Student: The target is large ribosomal subunit protein uL11 from Ruegeria sp.: MAKKLVGSMKLQVPAGQANPSPPVGPALGQRGINIMEFCKAFNAKTADMEPGAPCPTVITYYQDKSFTMDIKTPPASYYLKKAAKIKSGANNPSRETAGTVTAAQVKEIAEAKMKDLNANDIEAAMQIILGSARSMGIEVK

The starting antibody Fv, numbered sequentially along each chain, is: VH: QVQLVQSGAEVKKPGASVKVSCKAFGYIFRPLGMHWVRQAPGQGLEWVGWINPLFGTTNYAQKFQGRVTMTRDTSISTAYMELSRLRSDDTAVYYCARNLSGDGGFAIWGQGTMVTVSS VL: DIQMTQSPSSVSASVGDRVTIACRASESIYKFFNWYQQRPGKAPQLLIYAADTLESGVPSRFSGSGSGTDFTLTINSLQPEDFATYYCQQRLTPPVTFGGGTKLEIK

Predicted starting complex, target first:
Amino acid sequence: MAKKLVGSMKLQVPAGQANPSPPVGPALGQRGINIMEFCKAFNAKTADMEPGAPCPTVITYYQDKSFTMDIKTPPASYYLKKAAKIKSGANNPSRETAGTVTAAQVKEIAEAKMKDLNANDIEAAMQIILGSARSMGIEVK
Amino acid sequence: QVQLVQSGAEVKKPGASVKVSCKAFGYIFRPLGMHWVRQAPGQGLEWVGWINPLFGTTNYAQKFQGRVTMTRDTSISTAYMELSRLRSDDTAVYYCARNLSGDGGFAIWGQGTMVTVSS
Amino acid sequence: DIQMTQSPSSVSASVGDRVTIACRASESIYKFFNWYQQRPGKAPQLLIYAADTLESGVPSRFSGSGSGTDFTLTINSLQPEDFATYYCQQRLTPPVTFGGGTKLEIK
């Protein structure tokens, strides 16, 4: 029999570190999703990623209590902050610099995000990452 | 077409170190990691550890903690595994291996590097 | 650590036979389970992932089934090139662990 869709939800879950604590456990529990199964599946699917990386995740769940997940790559801001070794961007990017990254780091970030970027090649993907850096007050050297 | 090509066979004495390389062709430096697996002659497969090529984060099997170091050089698409204080029971074929998706198996394997440790 | 127990450790069969190989996990791993084929002198090759999905290029005579703790690999109509050792693997949690292997010998 075909599965009957009940709905979908979005969570940001740290790679390799999903656990039953709020907000994950209560959100899943309210929808009848097996919390431990989700956490173990998510952690298995993100085992090869940087631990703790924030993953936007779309969860689709069905009447038979089954679910699927679509795990997106971490935001460009996460990669840029980590590469620049800072906690936050500039309060006023046009007037101050929050940190610096290299062109090689921009390329590595672009490659890591390639599947989720709407870009035809690495050069276009790098331009997208550079735009994000500028908006955060991160200089590229 | 993705390939992993490993460095050649090594013969070492007990107490020495060995560094095995694994060069990737066809793609590199995705968020997915590089795994290392070894196989002693006539024996099964044993996971050694993993490295994330983007940030260099590593995870080693407990058995190798303190003796193994995994590194990478992104400029030449190459991962390395170094095993120190070698013992005769470290004699094995060492493989690098990689999955193509987070929930997939190891779809791509290097050809293996025989490391022989003998007096 | 999650232990993977394979059985049998070896099996002899004839061309055309149907062979099944079992693998059991020490705790539920859902479908985070893979099968590998290793021919003598070669690296392992991924055969089946997610318990029951054939890797690209794998002949349809291979199939996998199972979920949770009990998994099987079935080879329908055994061929001479299927002489190899087969390993199961769990991928739910590190450390990654493999079964002890099943050597398939063709009579």

Tutor: Every structure and change in binding here is a computational prediction, unconfirmed by measurement.

Student: Are threonine in place of VH Gly33 and tryptophan in place of VL Phe32 tolerated without loss of affinity?

Tutor: No, predicted affinity falls sharply. In the parent, the glycine grazes target Asp48, and the phenylalanine rests on target Ala41, Ala44 and Lys45. The larger replacements may crowd the interface, but this design yields no reliable pose to show whether either does.

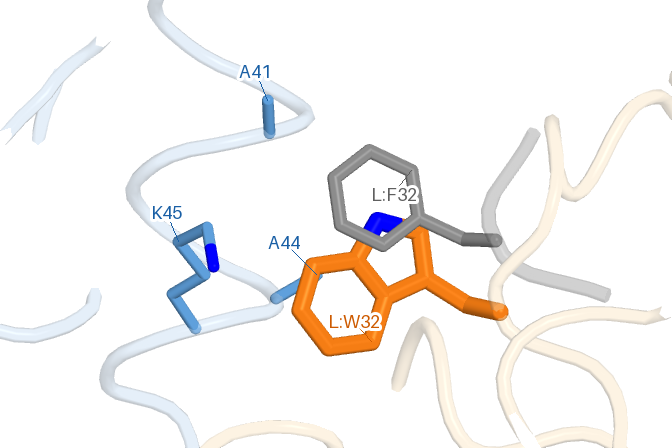
Tryptophan in place of VL Phe32, with the old side chain gray, the new one orange, and target Ala41, Ala44 and Lys45 blue. These views use one predicted model apiece and draw its polar contacts as dashes; the text follows the consensus of the predictions, so the two can differ.

Student: Could glutamine in place of VH Phe55 and valine in place of VH Thr57 give a tighter hold?

Tutor: No, the modelled hold is far looser. Glutamine hydrogen-bonds to target Glu50 but gives up the ring's packing on target Tyr79 and Lys82. Valine, lacking a hydroxyl, loses threonine's hydrogen bond to that glutamate. Either loss could be responsible.

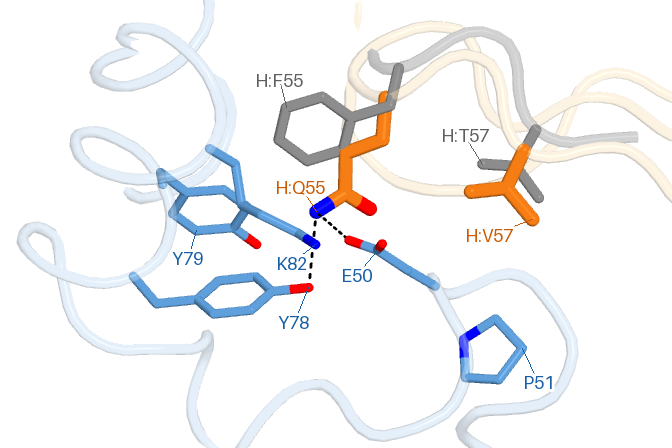
Glutamine in place of VH Phe55 and valine in place of VH Thr57, near target Glu50, Pro51, Tyr79 and Lys82.

Student: True or false: alanine in place of VH Gly33 strengthens binding.

Tutor: True, predicted binding improves, and this becomes the parent. Alanine packs against target Asp48, which glycine only grazes, and their backbones form a hydrogen bond. VH His35 also gains packing there, while VH Trp50 shifts to target Pro51. A methyl group seems to suit this space.

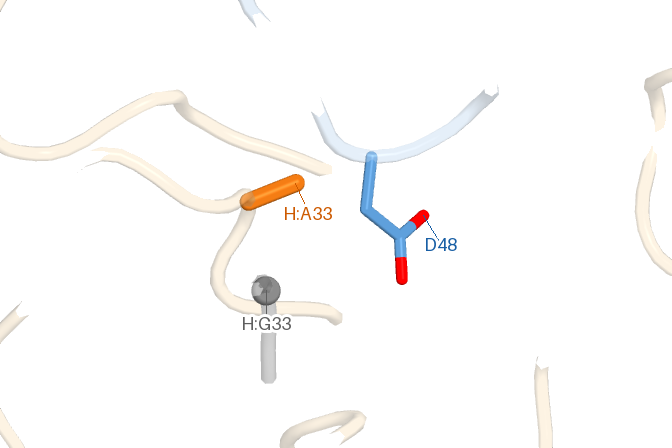
Alanine in place of VH Gly33, beside target Asp48.

Student: Is arginine in place of VH Asn99 tolerated?

Tutor: Yes, and computed affinity even improves, so it is carried forward. Asparagine's hydrogen bond to target Asp48 becomes a salt bridge, and arginine also hydrogen-bonds to the backbone of target Lys45. VL Arg91 loses its own bridge to the aspartate, so positive charge is probably better placed at VH position 99.

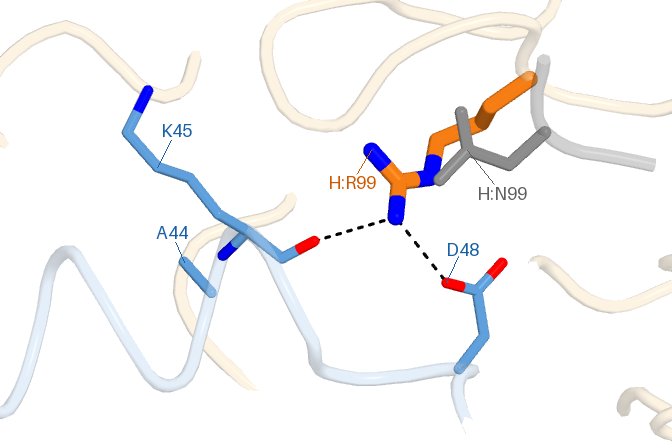
Arginine in place of VH Asn99, near target Ala44, Lys45 and Asp48.

Student: Could alanine in place of VH Pro31 tighten the hold?

Tutor: No, the predicted hold stays similar, and the parent is kept. Proline's packing on target Met49 and Ala112 fades to glancing contact, and VH Ala33 loses a hydrogen bond to target Asp48. The contacts don't explain why this costs so little.

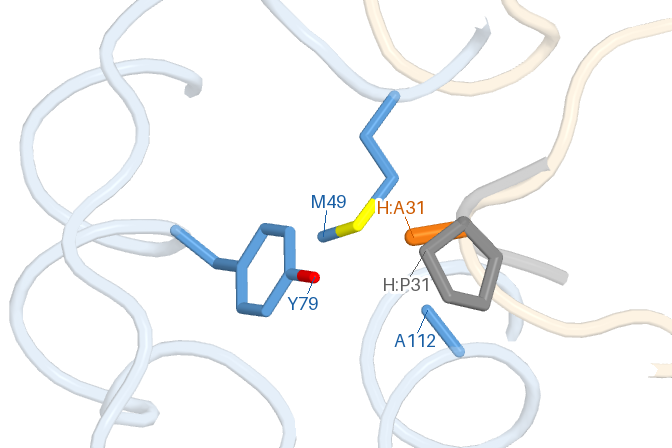
Alanine in place of VH Pro31, near target Met49, Tyr79 and Ala112.

Student: True or false: proline in place of VH Arg99 strengthens binding.

Tutor: False; binding is expected to weaken. Proline can make neither the salt bridge to target Asp48 nor the hydrogen bond to target Lys45. VL Arg91 regains its bridge, but VH Leu32 loses packing and VH Ala33 loses hydrogen bonds to the aspartate, suggesting that the disruption spreads.

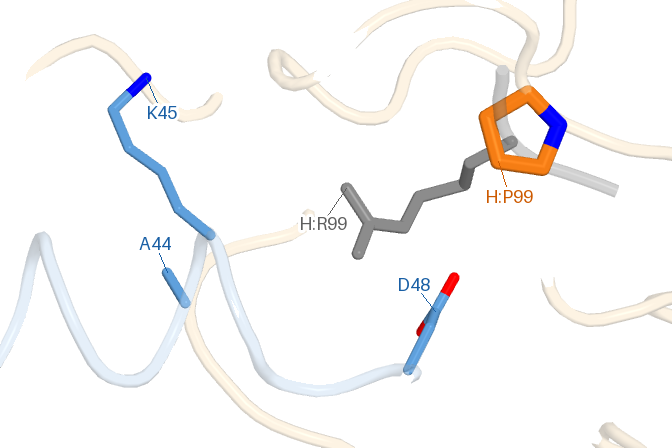
Proline in place of VH Arg99, near target Ala44, Lys45 and Asp48.

Student: Are methionine in place of VL Phe32 and aspartate in place of VL Arg91 tolerated?

Tutor: No, predicted affinity drops. The ring covers target Ala41, Ala44 and Lys45, whereas methionine reaches only Ala44. Aspartate cannot donate arginine's hydrogen bond to that alanine's backbone. Both mutations reduce contact with this target helix, so either may contribute.

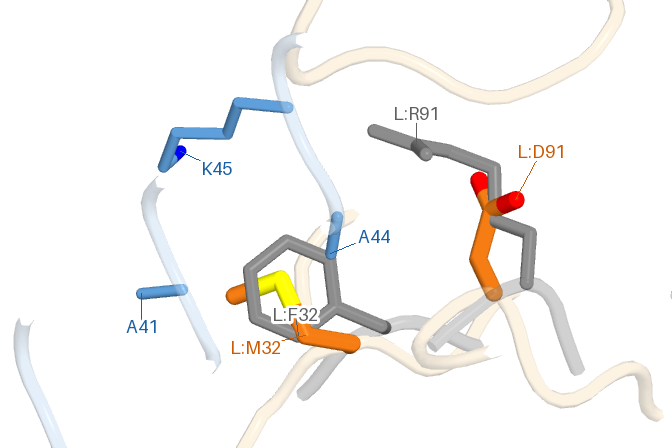
Methionine in place of VL Phe32 and aspartate in place of VL Arg91, near target Ala41, Ala44 and Lys45.

Student: Could proline in place of VH Gly102 give a tighter hold?

Tutor: No, the modelled hold is much the same, so glycine stays. Proline turns a faint contact with target Lys45 into packing, which apparently adds little by itself.

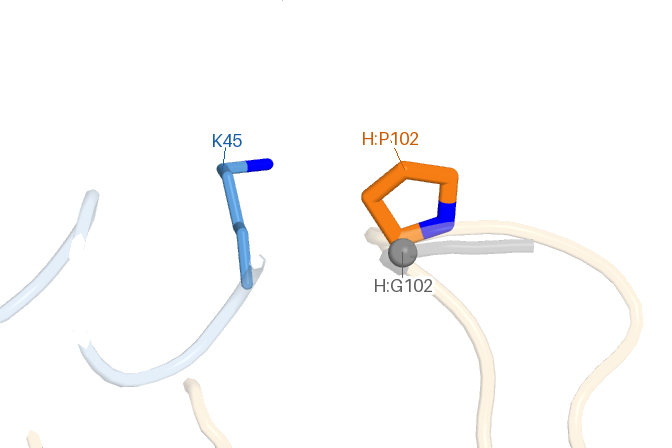
Proline in place of VH Gly102, beside target Lys45.

Student: True or false: serine in place of VH Phe29, with tyrosine in place of VH Gly102, strengthens binding.

Tutor: True, computed binding improves, and both enter the parent. Tyrosine's broad ring lies against target Lys45, Met49 and Ile71, plausibly burying nonpolar surface that glycine leaves open. Position 29 moves from target Glu111 to Met114 and Lys115, and VH Tyr27 and Arg30 gain packing there too, although VH Asn52 and Thr74 lose hydrogen bonds. Neither mutation can be credited alone.

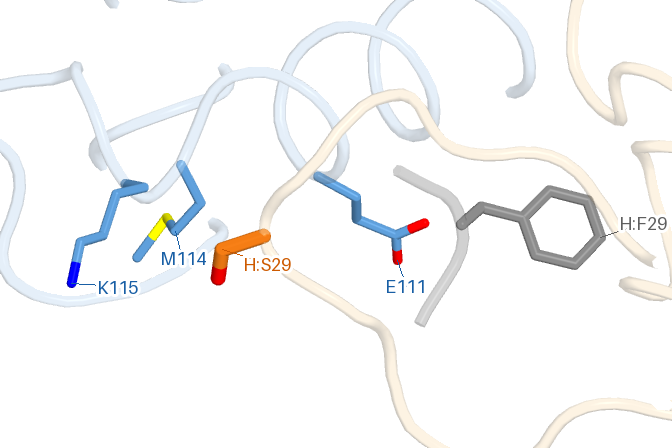
Serine in place of VH Phe29, near target Glu111, Met114 and Lys115, with the old binder overlaid on the new pose.

Student: Is serine in place of VH Pro31 tolerated?

Tutor: No, affinity is predicted to fall. Proline now sits against target Met49 and Thr73, whereas serine only skims its surroundings. A new salt bridge from VH Arg30 to target Glu111 apparently doesn't compensate. Since alanine is tolerated in the earlier parent, the cost may reflect serine's polarity or the loop's changed setting.

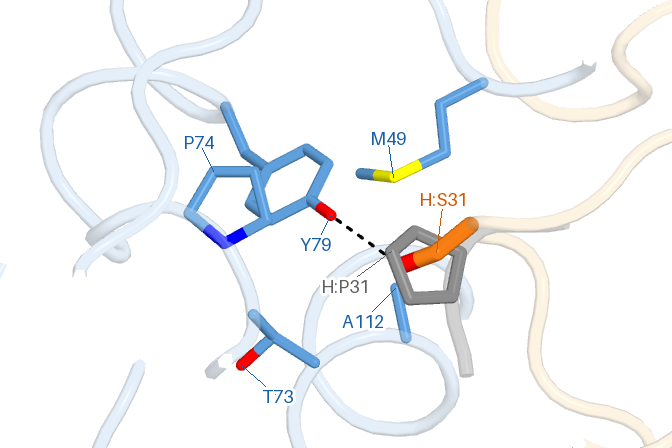
Serine in place of VH Pro31, near target Met49, Thr73, Tyr79 and Ala112.

Student: Could aspartate in place of VH Arg30 and tryptophan in place of VH Tyr102 tighten the hold?

Tutor: No, the predicted hold is looser. Aspartate removes a positive charge near target Lys115 but gives up arginine's packing there without forming a salt bridge. Tryptophan keeps tyrosine's contacts, adding target Thr46 and a hydrogen bond to the backbone of target Ile71. Meanwhile, VH Tyr27, Asn52 and Leu54 lose contacts. The losses may outweigh the gains, but each mutation's share is unknown.

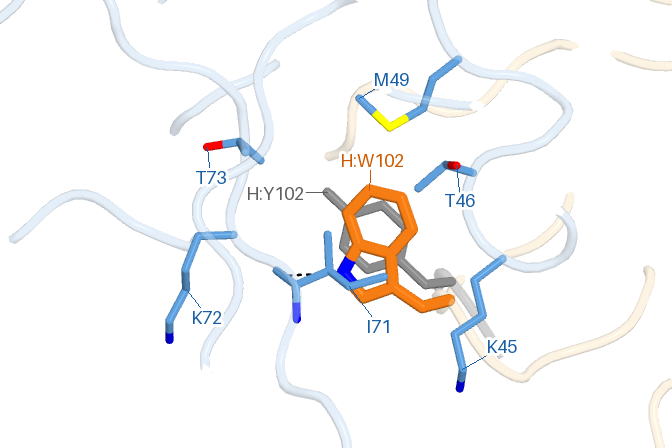
Tryptophan in place of VH Tyr102, near target Lys45, Thr46, Met49 and Ile71.

Student: True or false: tryptophan in place of VH Asp103, with glutamate in place of VL Tyr30, strengthens binding.

Tutor: False; computed binding is essentially unchanged, and the parent stays. Tryptophan trades a salt bridge with target Lys45 for packing, while glutamate makes the opposite trade at target Lys40. Lysine's charged tip and hydrocarbon stem allow either kind of partner, so the effects may be small or may cancel.

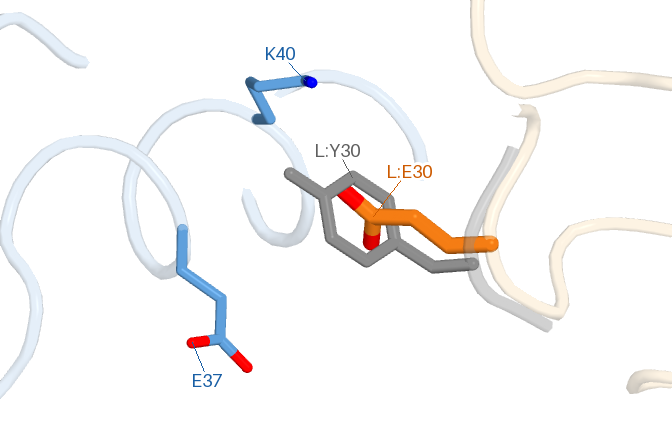
Glutamate in place of VL Tyr30, near target Glu37 and Lys40.

Student: Are asparagine in place of VH Phe55 and leucine in place of VL Arg91 tolerated?

Tutor: No, the predicted loss of affinity is large. Asparagine hydrogen-bonds to target Glu50 but abandons the ring's packing on target Tyr79, Lys82 and Ala83. Leucine loses the hydrogen bond to the backbone of target Ala44, and VH Ala33 loses its bond to the backbone of target Asp48. The resemblance to the glutamine design points to VH Phe55, though neither design isolates it.

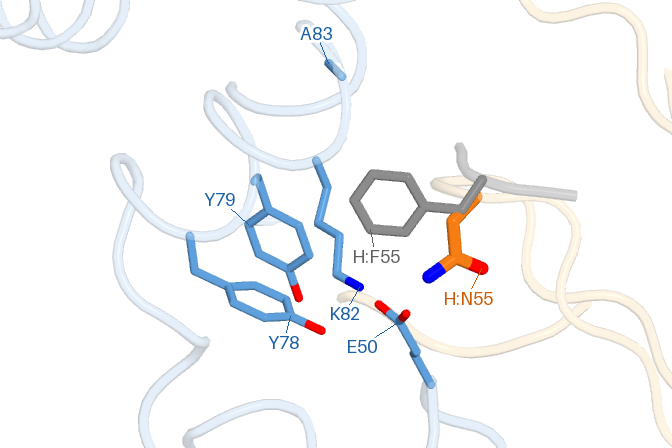
Asparagine in place of VH Phe55, near target Glu50, Tyr79, Lys82 and Ala83.

Student: Could phenylalanine in place of VL Leu92 give a tighter hold?

Tutor: No, the expected hold stays similar, and leucine is kept. The ring settles against target Lys40 and Ala44, which leucine hardly reaches. The contacts don't show why this brings no benefit.

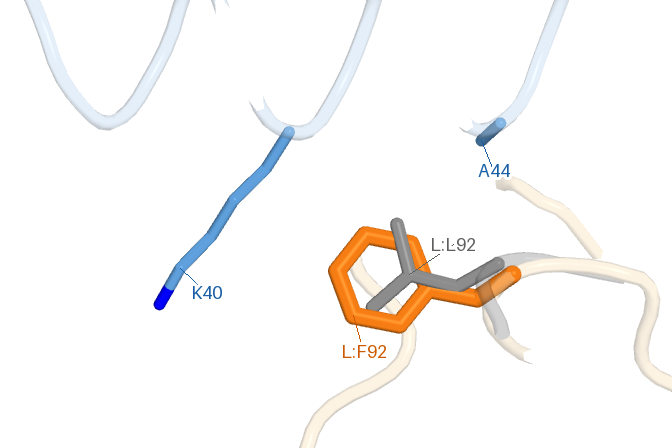
Phenylalanine in place of VL Leu92, near target Lys40 and Ala44.

Student: Which design ranks best overall?

Tutor: The one carrying VH Ser29, Ala33, Arg99 and Tyr102, with VL unchanged. Its interface is confidently modelled, and it is predicted to bind far better than the start: VH: QVQLVQSGAEVKKPGASVKVSCKAFGYISRPLAMHWVRQAPGQGLEWVGWINPLFGTTNYAQKFQGRVTMTRDTSISTAYMELSRLRSDDTAVYYCARRLSYDGGFAIWGQGTMVTVSS VL: DIQMTQSPSSVSASVGDRVTIACRASESIYKFFNWYQQRPGKAPQLLIYAADTLESGVPSRFSGSGSGTDFTLTINSLQPEDFATYYCQQRLTPPVTFGGGTKLEIK

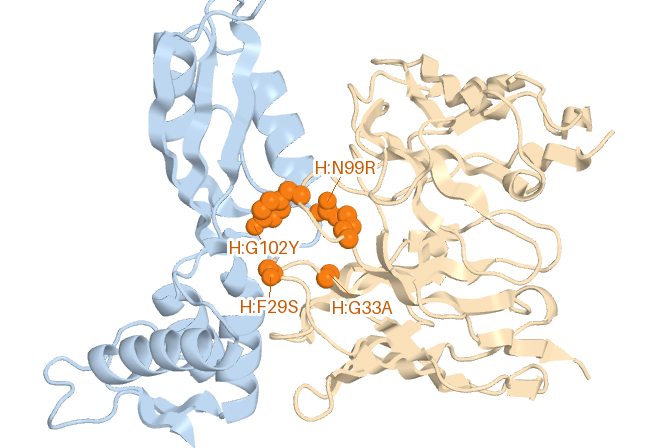
The whole complex, with the target pale blue, the binder pale orange, and side chains that differ from the start as orange spheres.

Student: What does this target want from a binder?

Tutor: The predictions favor surrounding target Asp48, with a small alanine at VH position 33 and a long, positive arginine at VH position 99, alongside VH His35 and Trp50. Those two mutations have the clearest support, since each helps on its own.

Paired mutations suggest keeping aromatic VH Phe55 against target Tyr79, Lys82 and Ala83. They also favor VH Tyr102 over target Met49 and Ile71, together with the small VH Ser29. With the same caution, keep VH Arg30, the ring of VL Phe32, and the hydrogen-bond donors VH Thr57 and VL Arg91.

The predictions argue against proline at VH position 99 and, in the final setting, serine at VH position 31. Less certainly, avoid polar amides at VH position 55, or enlarging VH position 33 and VL position 32 together. Extra packing on target Lys40, Ala44 or Lys45 alone offers no clear predicted gain.